# Nanobody mutations against Leptospira ryugenii TolC

The target is the outer membrane protein TolC from Leptospira ryugenii, possibly just one domain of it: MKIDEALQIMQSSLDSLKESEVIKVSIKVTPELVLLGKGSPFDSLGFVTLMTEMEDRMSRLTGQDIFFNIMEVSNFNIDNPFLSAQAFGEYMISLV

The starting binder is a nanobody, numbered sequentially along its chain: EVQLVESGGGLVQAGGSLRLSCVASGIIVQYSFLAWYRQPPGNERDWVATIFRRNIGYADSVKGRFTVSRDNAKNTLYLQMNSLEPEDTATYYCWDLFDEIWGQGTLVTVSS

Computed backbone of the complex, before any changes:
């Protein structure tokens, strides 16, 4: 899986969240989009639902049971938590 | 309004156990990114444990002795502390990452 494919999985997941009204606005995925931390557009329900939607899409595409663990993302620091779409996309690649 | 209220602290002898509680209102614990921190006397606040979805993390100093958990029906976060040592003496805080809210803290004193 390449980074563009990981970011597209994120985009498709966000479009689904907007369609189901879990999030109230359409969100364009860029590498700089903040998923968690300062500048994130997500509340806790939005973030959890996004994580679940992406896990489901990746599991269907790869035939594997994909479960994310944010604590395993490279350079994630619980004392200053921050996840960009780029960093998370790289993590998604590492799982397949 | 988001509020986190810790309880269960007290005086305990080394080797003993305590269970801390953090009752939340204004958030749903099931969907929250929650952590326990502690502040030893005269020191900075240190991360202890985190729970988010099915994932749990612990600081090396407490791994194997402390267990974080939650009860979604009671909207409560727990910290079970076993094999307590004097170095575990601190004020323990629960913390909510998404709202950036701290509880008031509960004091744990472990005597030798």
């Amino acid at each position: 899986m390449k980074i563009d494919e990981a970011l597209q999985i994120m985009q498709s997941s966000l479009d689904s969240l907007k369609e189901s009204e879990v999030i109230k606005v359409s969100i364009k995925v860029t590498p700089e989009l903040v998923l968690l931390g300062k500048g994130s557009p997500f509340d806790s329900l939005g973030f959890v639902t996004l994580m679940t939607e992406m896990e489901d899409r990746m599991s269907r595409l790869t035939g594997q049971d994909i479960f994310f663990n944010i604590m395993e993302v490279s350079n994630f620091n619980i004392d200053n938590p921050f996840l960009s779409a780029q960093a998370f996309g790289e993590y998604m690649i590492s799982l397949v | 309004e988001v509020q986190l209220v810790e309880s269960g602290g007290g005086l305990v002898q080394a080797g003993g156990s305590l269970r801390l509680s953090c009752v939340a209102s204004g958030i749903i614990v099931q969907y929250s990114f929650l952590a326990w921190y502690r502040q030893p006397p005269g020191n900075e606040r240190d991360w202890v444990a985190t729970i988010f979805r099915r994932n749990i993390g612990y600081a090396d100093s407490v791994k194997g002795r402390f267990t974080v958990s939650r009860d979604n029906a009671k909207n409560t976060l727990y910290l079970q502390m076993n094999s307590l040592e004097p170095e575990d003496t601190a004020t323990y805080y629960c913390w909510d990452l998404f709202d950036e809210i701290w509880g008031q803290g509960t004091l744990v004193t472990v005597s030798s």

All structures and binding effects here are computer predictions, not measurements.

## F98->Y

Problem: The binder's F98, in CDR3, rests against target L36, D43, S44 and F47. Tell me whether F98->Y affects how the binder binds the target.

Solution: It seems to: predicted binding weakens sharply. The candidate has no reliable bound structure, so its contacts are unknown. The added hydroxyl may lack room or a partner here. The starting design remains the parent, the best design so far.

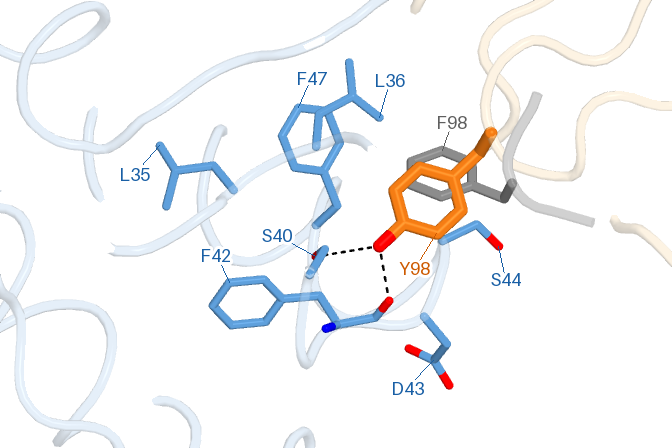
F98->Y beside target L36, D43, S44 and F47, with the old side chain gray, the new one orange and target residues blue. Throughout, dashed lines are the polar contacts of just the one model drawn; the text goes by what most predictions agree on, which may be fewer bonds.

## Y31->G and T50->S

Problem: The binder's Y31 (CDR1) lies on target L45 and V48, while T50 (CDR2) grazes target I78. With Y31->G and T50->S, is binding tightened or loosened?

Solution: Loosened greatly, by the look of the prediction, so the parent stays. G31 only brushes target V48, and S50 target M71. The binder also loses contacts with target F76, T52 and D43. Uncovering the hydrophobic L45 and V48 is a plausible cost, though either mutation could contribute.

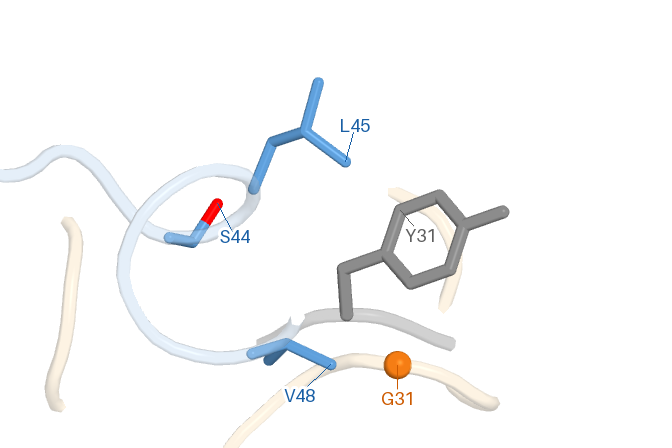
Y31->G with target S44, L45 and V48.

## F33->G and L97->N

Problem: The binder's F33 (CDR1) contacts target I70, F76 and I78, and L97 (CDR3) contacts target L36 and P81. Should I expect F33->G with L97->N to boost binding?

Solution: No, expect a steep decline in predicted binding. No dependable complex emerges, and the pair is dropped. Removing a ring and making a leucine polar probably leaves this greasy surface poorly covered, but the two effects cannot be separated.

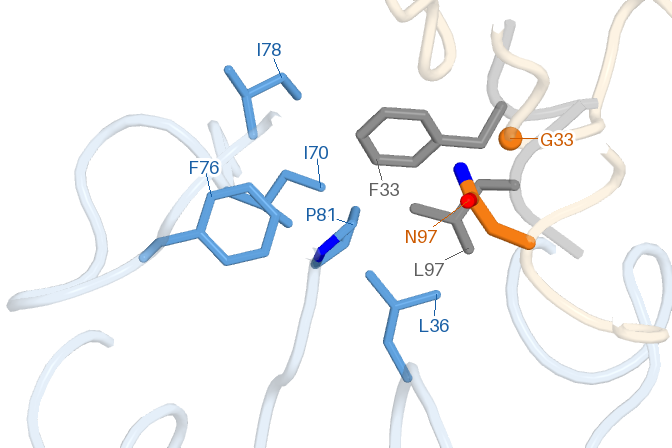
F33->G and L97->N with target L36, I70, F76, I78 and P81.

## F52->Y and N55->K

Problem: In the binder's CDR2, F52 sits against target F47, V48 and I70, and N55 against target N69. Tell me whether F52->Y with N55->K affects binding.

Solution: It seems to: computed binding falls a long way, and the parent is kept. The candidate's placement is too uncertain to read contacts from. A hydroxyl among nonpolar residues could be to blame, as could the long, charged lysine.

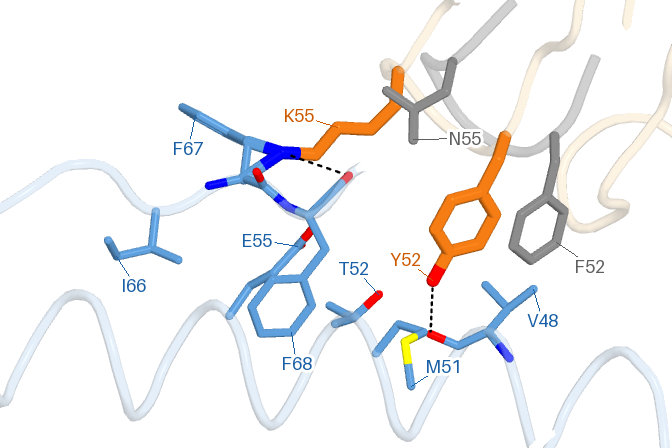
F52->Y and N55->K near target V48, M51, T52, E55 and F67.

## T50->A and R53->Y

Problem: The binder's T50 grazes target I78. Its R53 (CDR2) lies along target V48 and M51, hydrogen bonds to T52 and forms a salt bridge with E55. With T50->A and R53->Y, is binding tightened or loosened?

Solution: Seemingly neither: the prediction is about level, and the parent stays. A50 lightly touches target M71 and I78, while Y53 leans on target V48 and T52. The salt bridge goes, as does binder L97's contact with target L36, but hydrogen bonds appear to target S44 and the I70 backbone. These and the ring's packing may offset the losses.

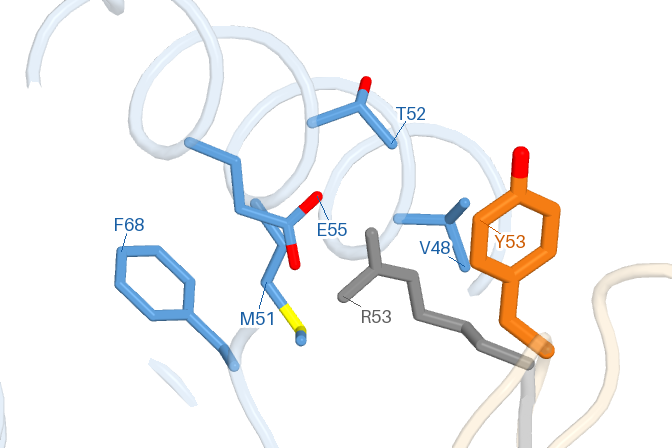
R53->Y with target V48, M51, T52 and E55.

## F52->L

Problem: The binder's F52 spans target F47, V48 and I70. Should I expect F52->L to boost binding?

Solution: No, expect a decline in modelled binding; the mutation is not kept. L52 reaches only target I70, and binder Y31 slips off V48, despite small gains elsewhere. Leucine is hydrophobic too, but apparently too small to bridge this patch.

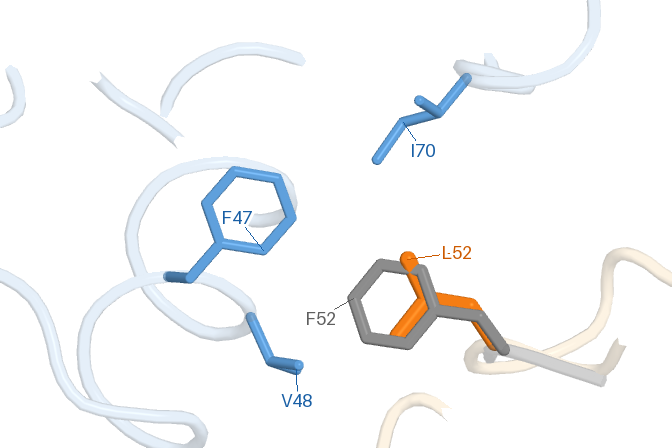
F52->L with target F47, V48 and I70.

## R53->I

Problem: The binder's R53 engages target V48, M51, T52 and E55. Tell me whether R53->I affects binding.

Solution: It seems to: predicted binding weakens, so the parent stands. I53 retains only target V48, and binder Y31 loses target L45. Since the candidate with tyrosine here held level, isoleucine's short reach may matter as much as its lack of charge.

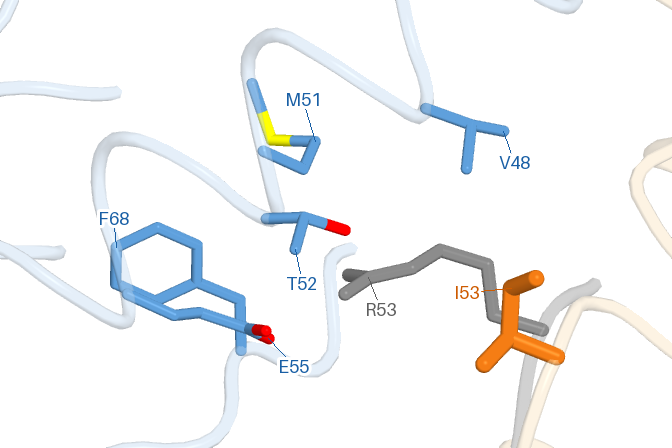
R53->I with target V48, M51, T52 and E55.

## Y31->L and F33->L

Problem: In the binder's CDR1, Y31 covers target L45 and V48, and F33 meets target I70, F76 and I78. With Y31->L and F33->L, is binding tightened or loosened?

Solution: Tightened, by the look of the prediction, and this candidate becomes the parent. L31 still covers target L45 and V48, whereas L33 just skims L36 and I70. Binder N55 gains a hydrogen bond to the target's I70 backbone, and R53 loses its bond to T52. Leucine may suit the aliphatic patch opposite position 31, but neither mutation can be credited alone.

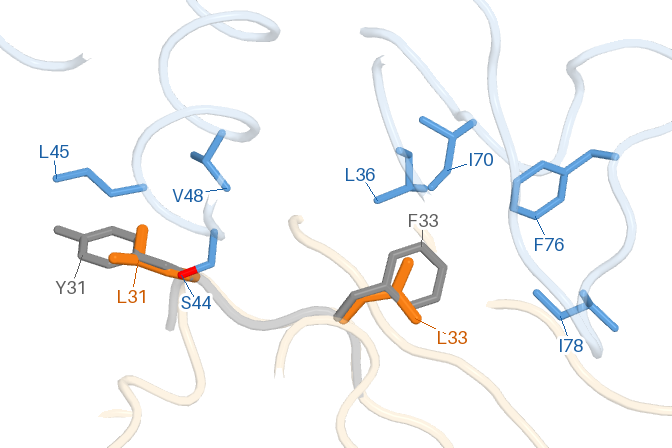
Y31->L and F33->L with target L45, V48, I70, F76 and I78.

## N55->L

Problem: The binder's N55 now touches target N69 and hydrogen bonds to the backbone of F68 and I70. Should I expect N55->L to boost binding?

Solution: No, expect a large decline in computed binding, which leaves the parent in place. L55 contacts target N69 and M71 but makes neither hydrogen bond. A small polar residue may fit better beside this stretch of target backbone, or asparagine may help shape CDR2.

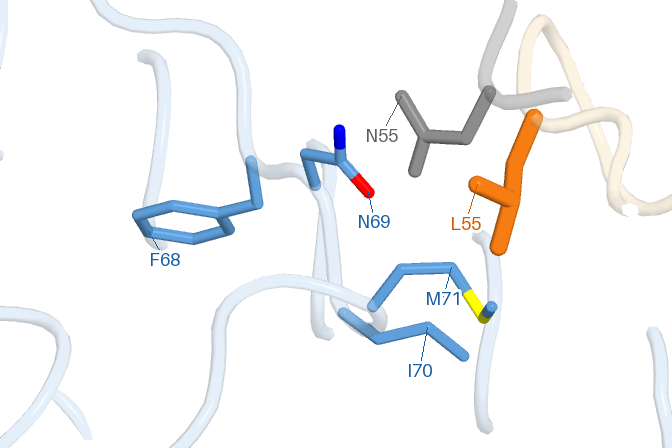
N55->L with target F68, N69, I70 and M71.

## F52->W and F98->L

Problem: The binder's F52 contacts target F47, V48 and I70, and its F98 contacts target L36, D43, S44 and F47. Tell me whether F52->W with F98->L affects binding.

Solution: It seems to: predicted binding is much weaker, and both are discarded. W52 keeps target F47 and trades V48 and I70 for M51, while L98 holds only S44 and F47. Binder L31 also leaves target V48. One side chain may be too bulky and the other too small, though their shares are unknown.

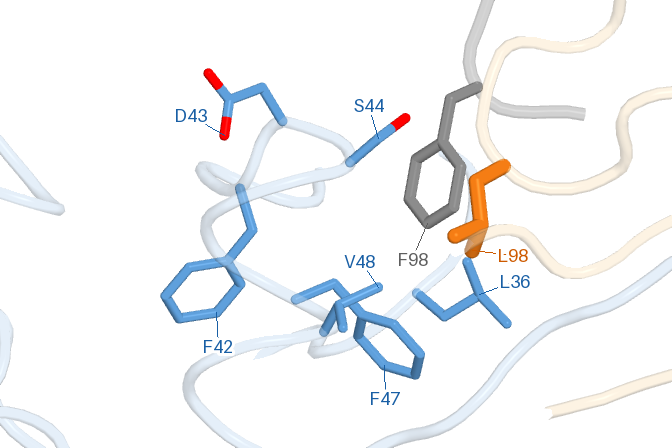
F98->L with target L36, D43, S44 and F47.

## I56->T

Problem: The binder's I56, in CDR2, makes only glancing contact with target M71. With I56->T, is binding tightened or loosened?

Solution: Tightened, going by the prediction, so T56 joins the parent. It touches target M71 just as lightly. Binder R53 regains its hydrogen bond to target T52, while N55 loses its bonds to the F68 and I70 backbone, which therefore look dispensable. The contacts do not clearly explain the gain.

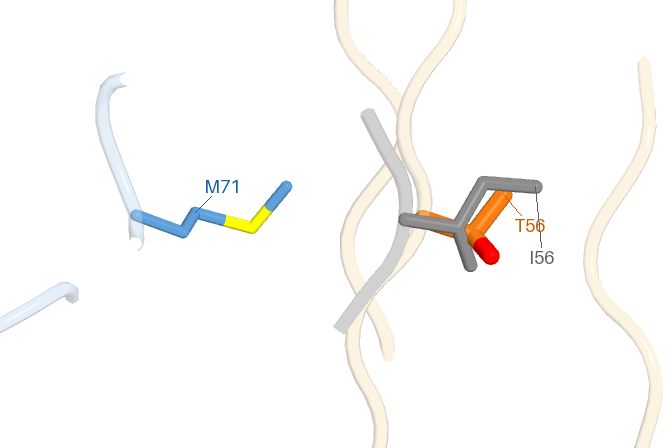
I56->T with target M71.

## L33->Y

Problem: In this parent, the binder's L33 hardly reaches target I70 and I78. Should I expect L33->Y to boost binding?

Solution: Yes, a boost is predicted, and the parent now carries L31, Y33 and T56. Y33 settles against target I70, F76 and P81. The ring probably fills space that leucine leaves open, although it is never compared directly with the original phenylalanine.

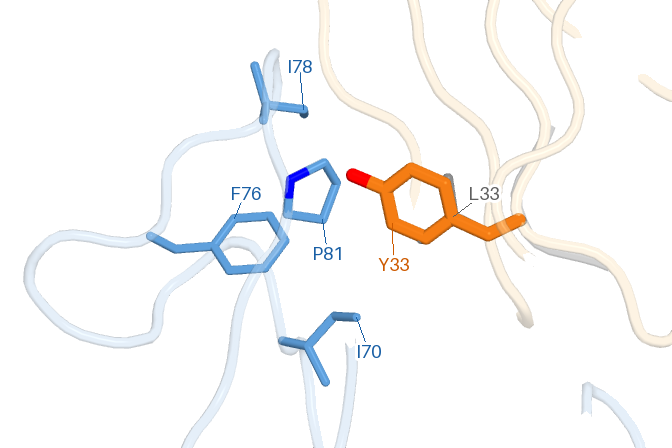
L33->Y with target I70, F76, I78 and P81.

## F52->H and R54->P

Problem: In the binder's CDR2, F52 lies on target F47, V48 and I70, and R54 on target F67. Tell me whether F52->H with R54->P affects binding.

Solution: It seems to: modelled binding drops heavily, and the parent is retained. The binder shifts, with H52 meeting target M51 and F67 and hydrogen bonding to T52 and E55. P54 brushes target T52, and binder Y33 comes away from F76 and P81. The polar histidine may abandon the hydrophobic patch, or proline may distort the loop.

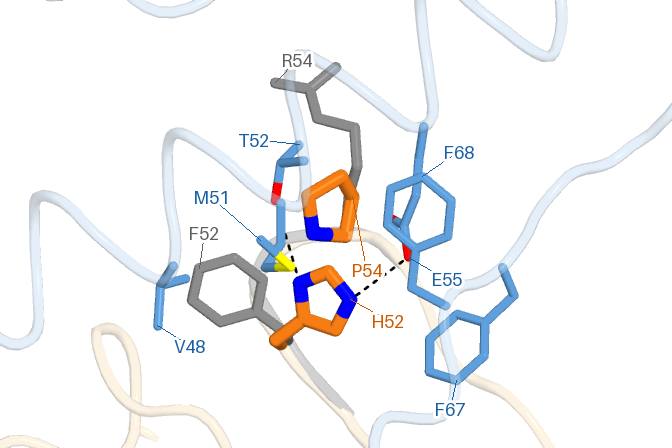
F52->H and R54->P near target M51, T52, E55 and F67, with the old binder laid onto the new pose.

## L31->N

Problem: The binder's L31 covers target L45 and V48. With L31->N, is binding tightened or loosened?

Solution: Loosened a great deal, according to the prediction, so L31 stays. N31 contacts target S44 instead, and a salt bridge gained between binder R54 and target E55 does not make up for it. Asparagine is close to leucine in size, which suggests that this position needs hydrophobic character.

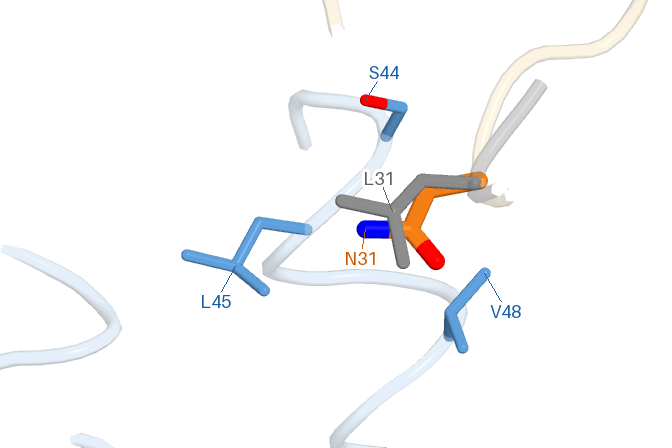
L31->N with target S44, L45 and V48.

## R54->Y and N55->L

Problem: The binder's R54 rests on target F67, and its N55 on target N69. Should I expect R54->Y with N55->L to boost binding?

Solution: No, expect a major decline in predicted binding; the parent is unchanged. Y54 hydrogen bonds to the target's F68 backbone and L55 stays on N69, but the binder's framework Y37 loses a hydrogen bond to target D79. N55->L was already costly alone in an earlier parent, so this says little about Y54.

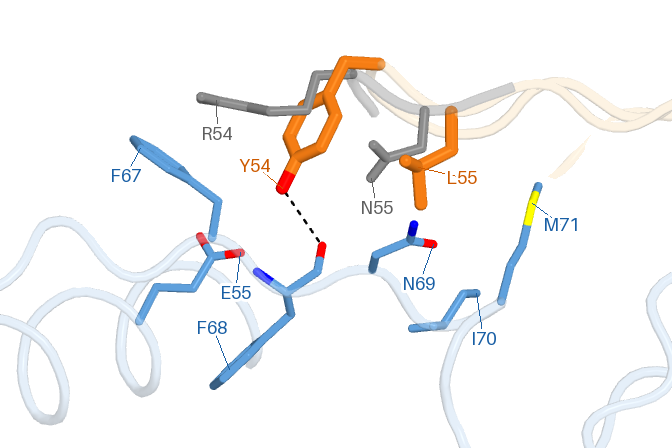
R54->Y and N55->L with target F67, F68 and N69.

## N55->Y

Problem: The binder's N55 sits against target N69. Tell me whether N55->Y affects binding.

Solution: It seems to: computed binding is far weaker, and N55 is kept. Y55 touches target F68 and N69 and hydrogen bonds to the F68 backbone, so lost contacts are no explanation. Perhaps the loop accommodates compact asparagine better than a bulky ring.

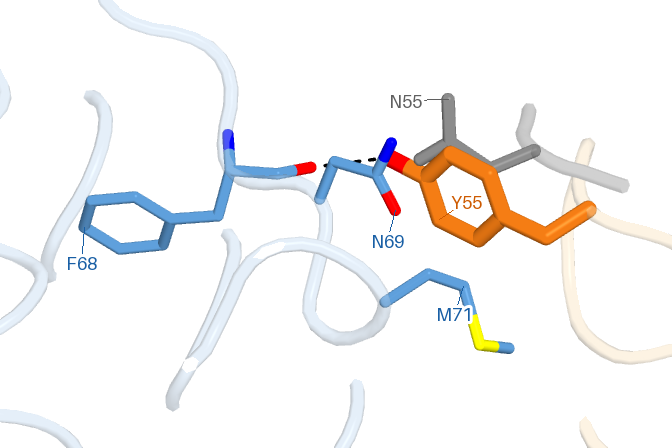
N55->Y with target F68, N69 and M71.

## F98->W

Problem: The binder's F98 nestles among target L36, D43, S44 and F47. With F98->W, is binding tightened or loosened?

Solution: Seemingly neither, as predicted binding hardly moves, and the parent keeps F98. W98 preserves those contacts and hydrogen bonds to the target's F42 backbone, while binder R54 gains a salt bridge with target E55. Since a larger ring fits, tyrosine's earlier trouble probably comes from its hydroxyl and not from bulk alone.

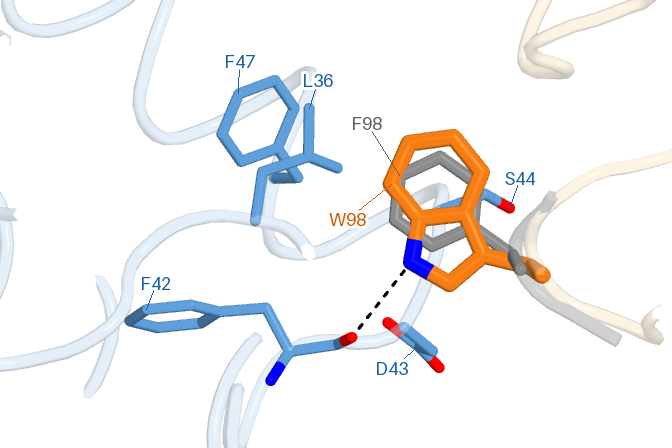
F98->W with target L36, F42, D43, S44 and F47.

## R53->I and N55->E

Problem: The binder's R53 lies on target M51 and pairs with target E55, while its N55 touches target N69. Should I expect R53->I with N55->E to boost binding?

Solution: No, expect a sharp decline in modelled binding, so neither is adopted. I53 reaches only target V48. The binder's new glutamate hydrogen bonds to target N69 and touches M71, but binder R54 loses target F67. R53->I was unfavorable alone earlier, and replacing N55 may add to the cost.

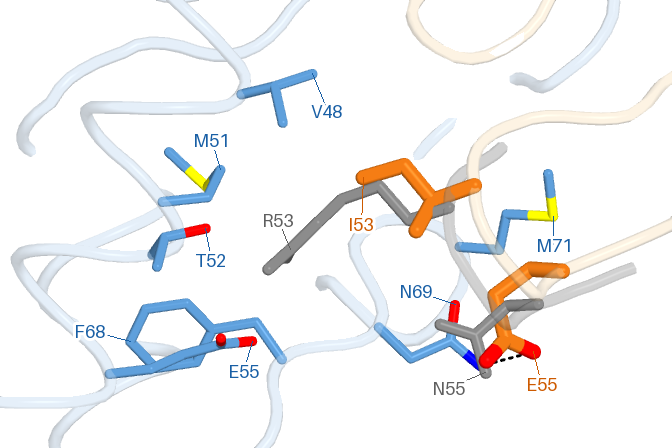
R53->I and N55->E with target V48, M51, E55, N69 and M71.

## What this target wants from a binder

The best design carries Y31->L, F33->Y and I56->T. It has a confidently modelled interface and is predicted to bind far better than the start: EVQLVESGGGLVQAGGSLRLSCVASGIIVQLSYLAWYRQPPGNERDWVATIFRRNTGYADSVKGRFTVSRDNAKNTLYLQMNSLEPEDTATYYCWDLFDEIWGQGTLVTVSS

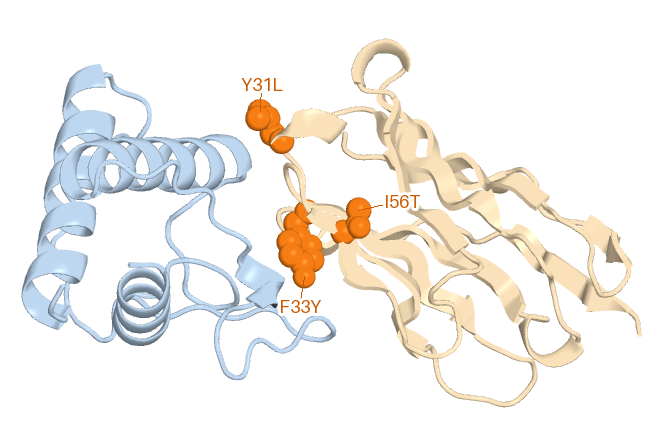
The final complex, with the target pale blue, the binder pale orange and the side chains that differ from the start as orange spheres.

The predictions favor well-fitted hydrophobic side chains at the center of the interface. Binder position 31 does well with leucine over target L45 and V48, and position 33 with tyrosine against I70, F76 and P81. Position 52 does best with phenylalanine across target F47, V48 and I70. Position 98 takes phenylalanine or tryptophan beside target L36 and F47, with neighboring L97 covering L36 and P81.

Around that center, the predictions favor a long side chain such as arginine at binder position 53, reaching target M51 and E55, along with asparagine at 55 and threonine at 56. Binder R54 rests on target F67 but is never varied alone. The framework's Y37 and W47 meet target D79 and I78 and are untested.

The predictions argue against a polar residue at binder position 31, leucine at 52, isoleucine at 53 and tyrosine at 98. Every candidate that replaces F52 or N55 fares worse, and extra hydrogen bonds do not by themselves bring better predicted binding.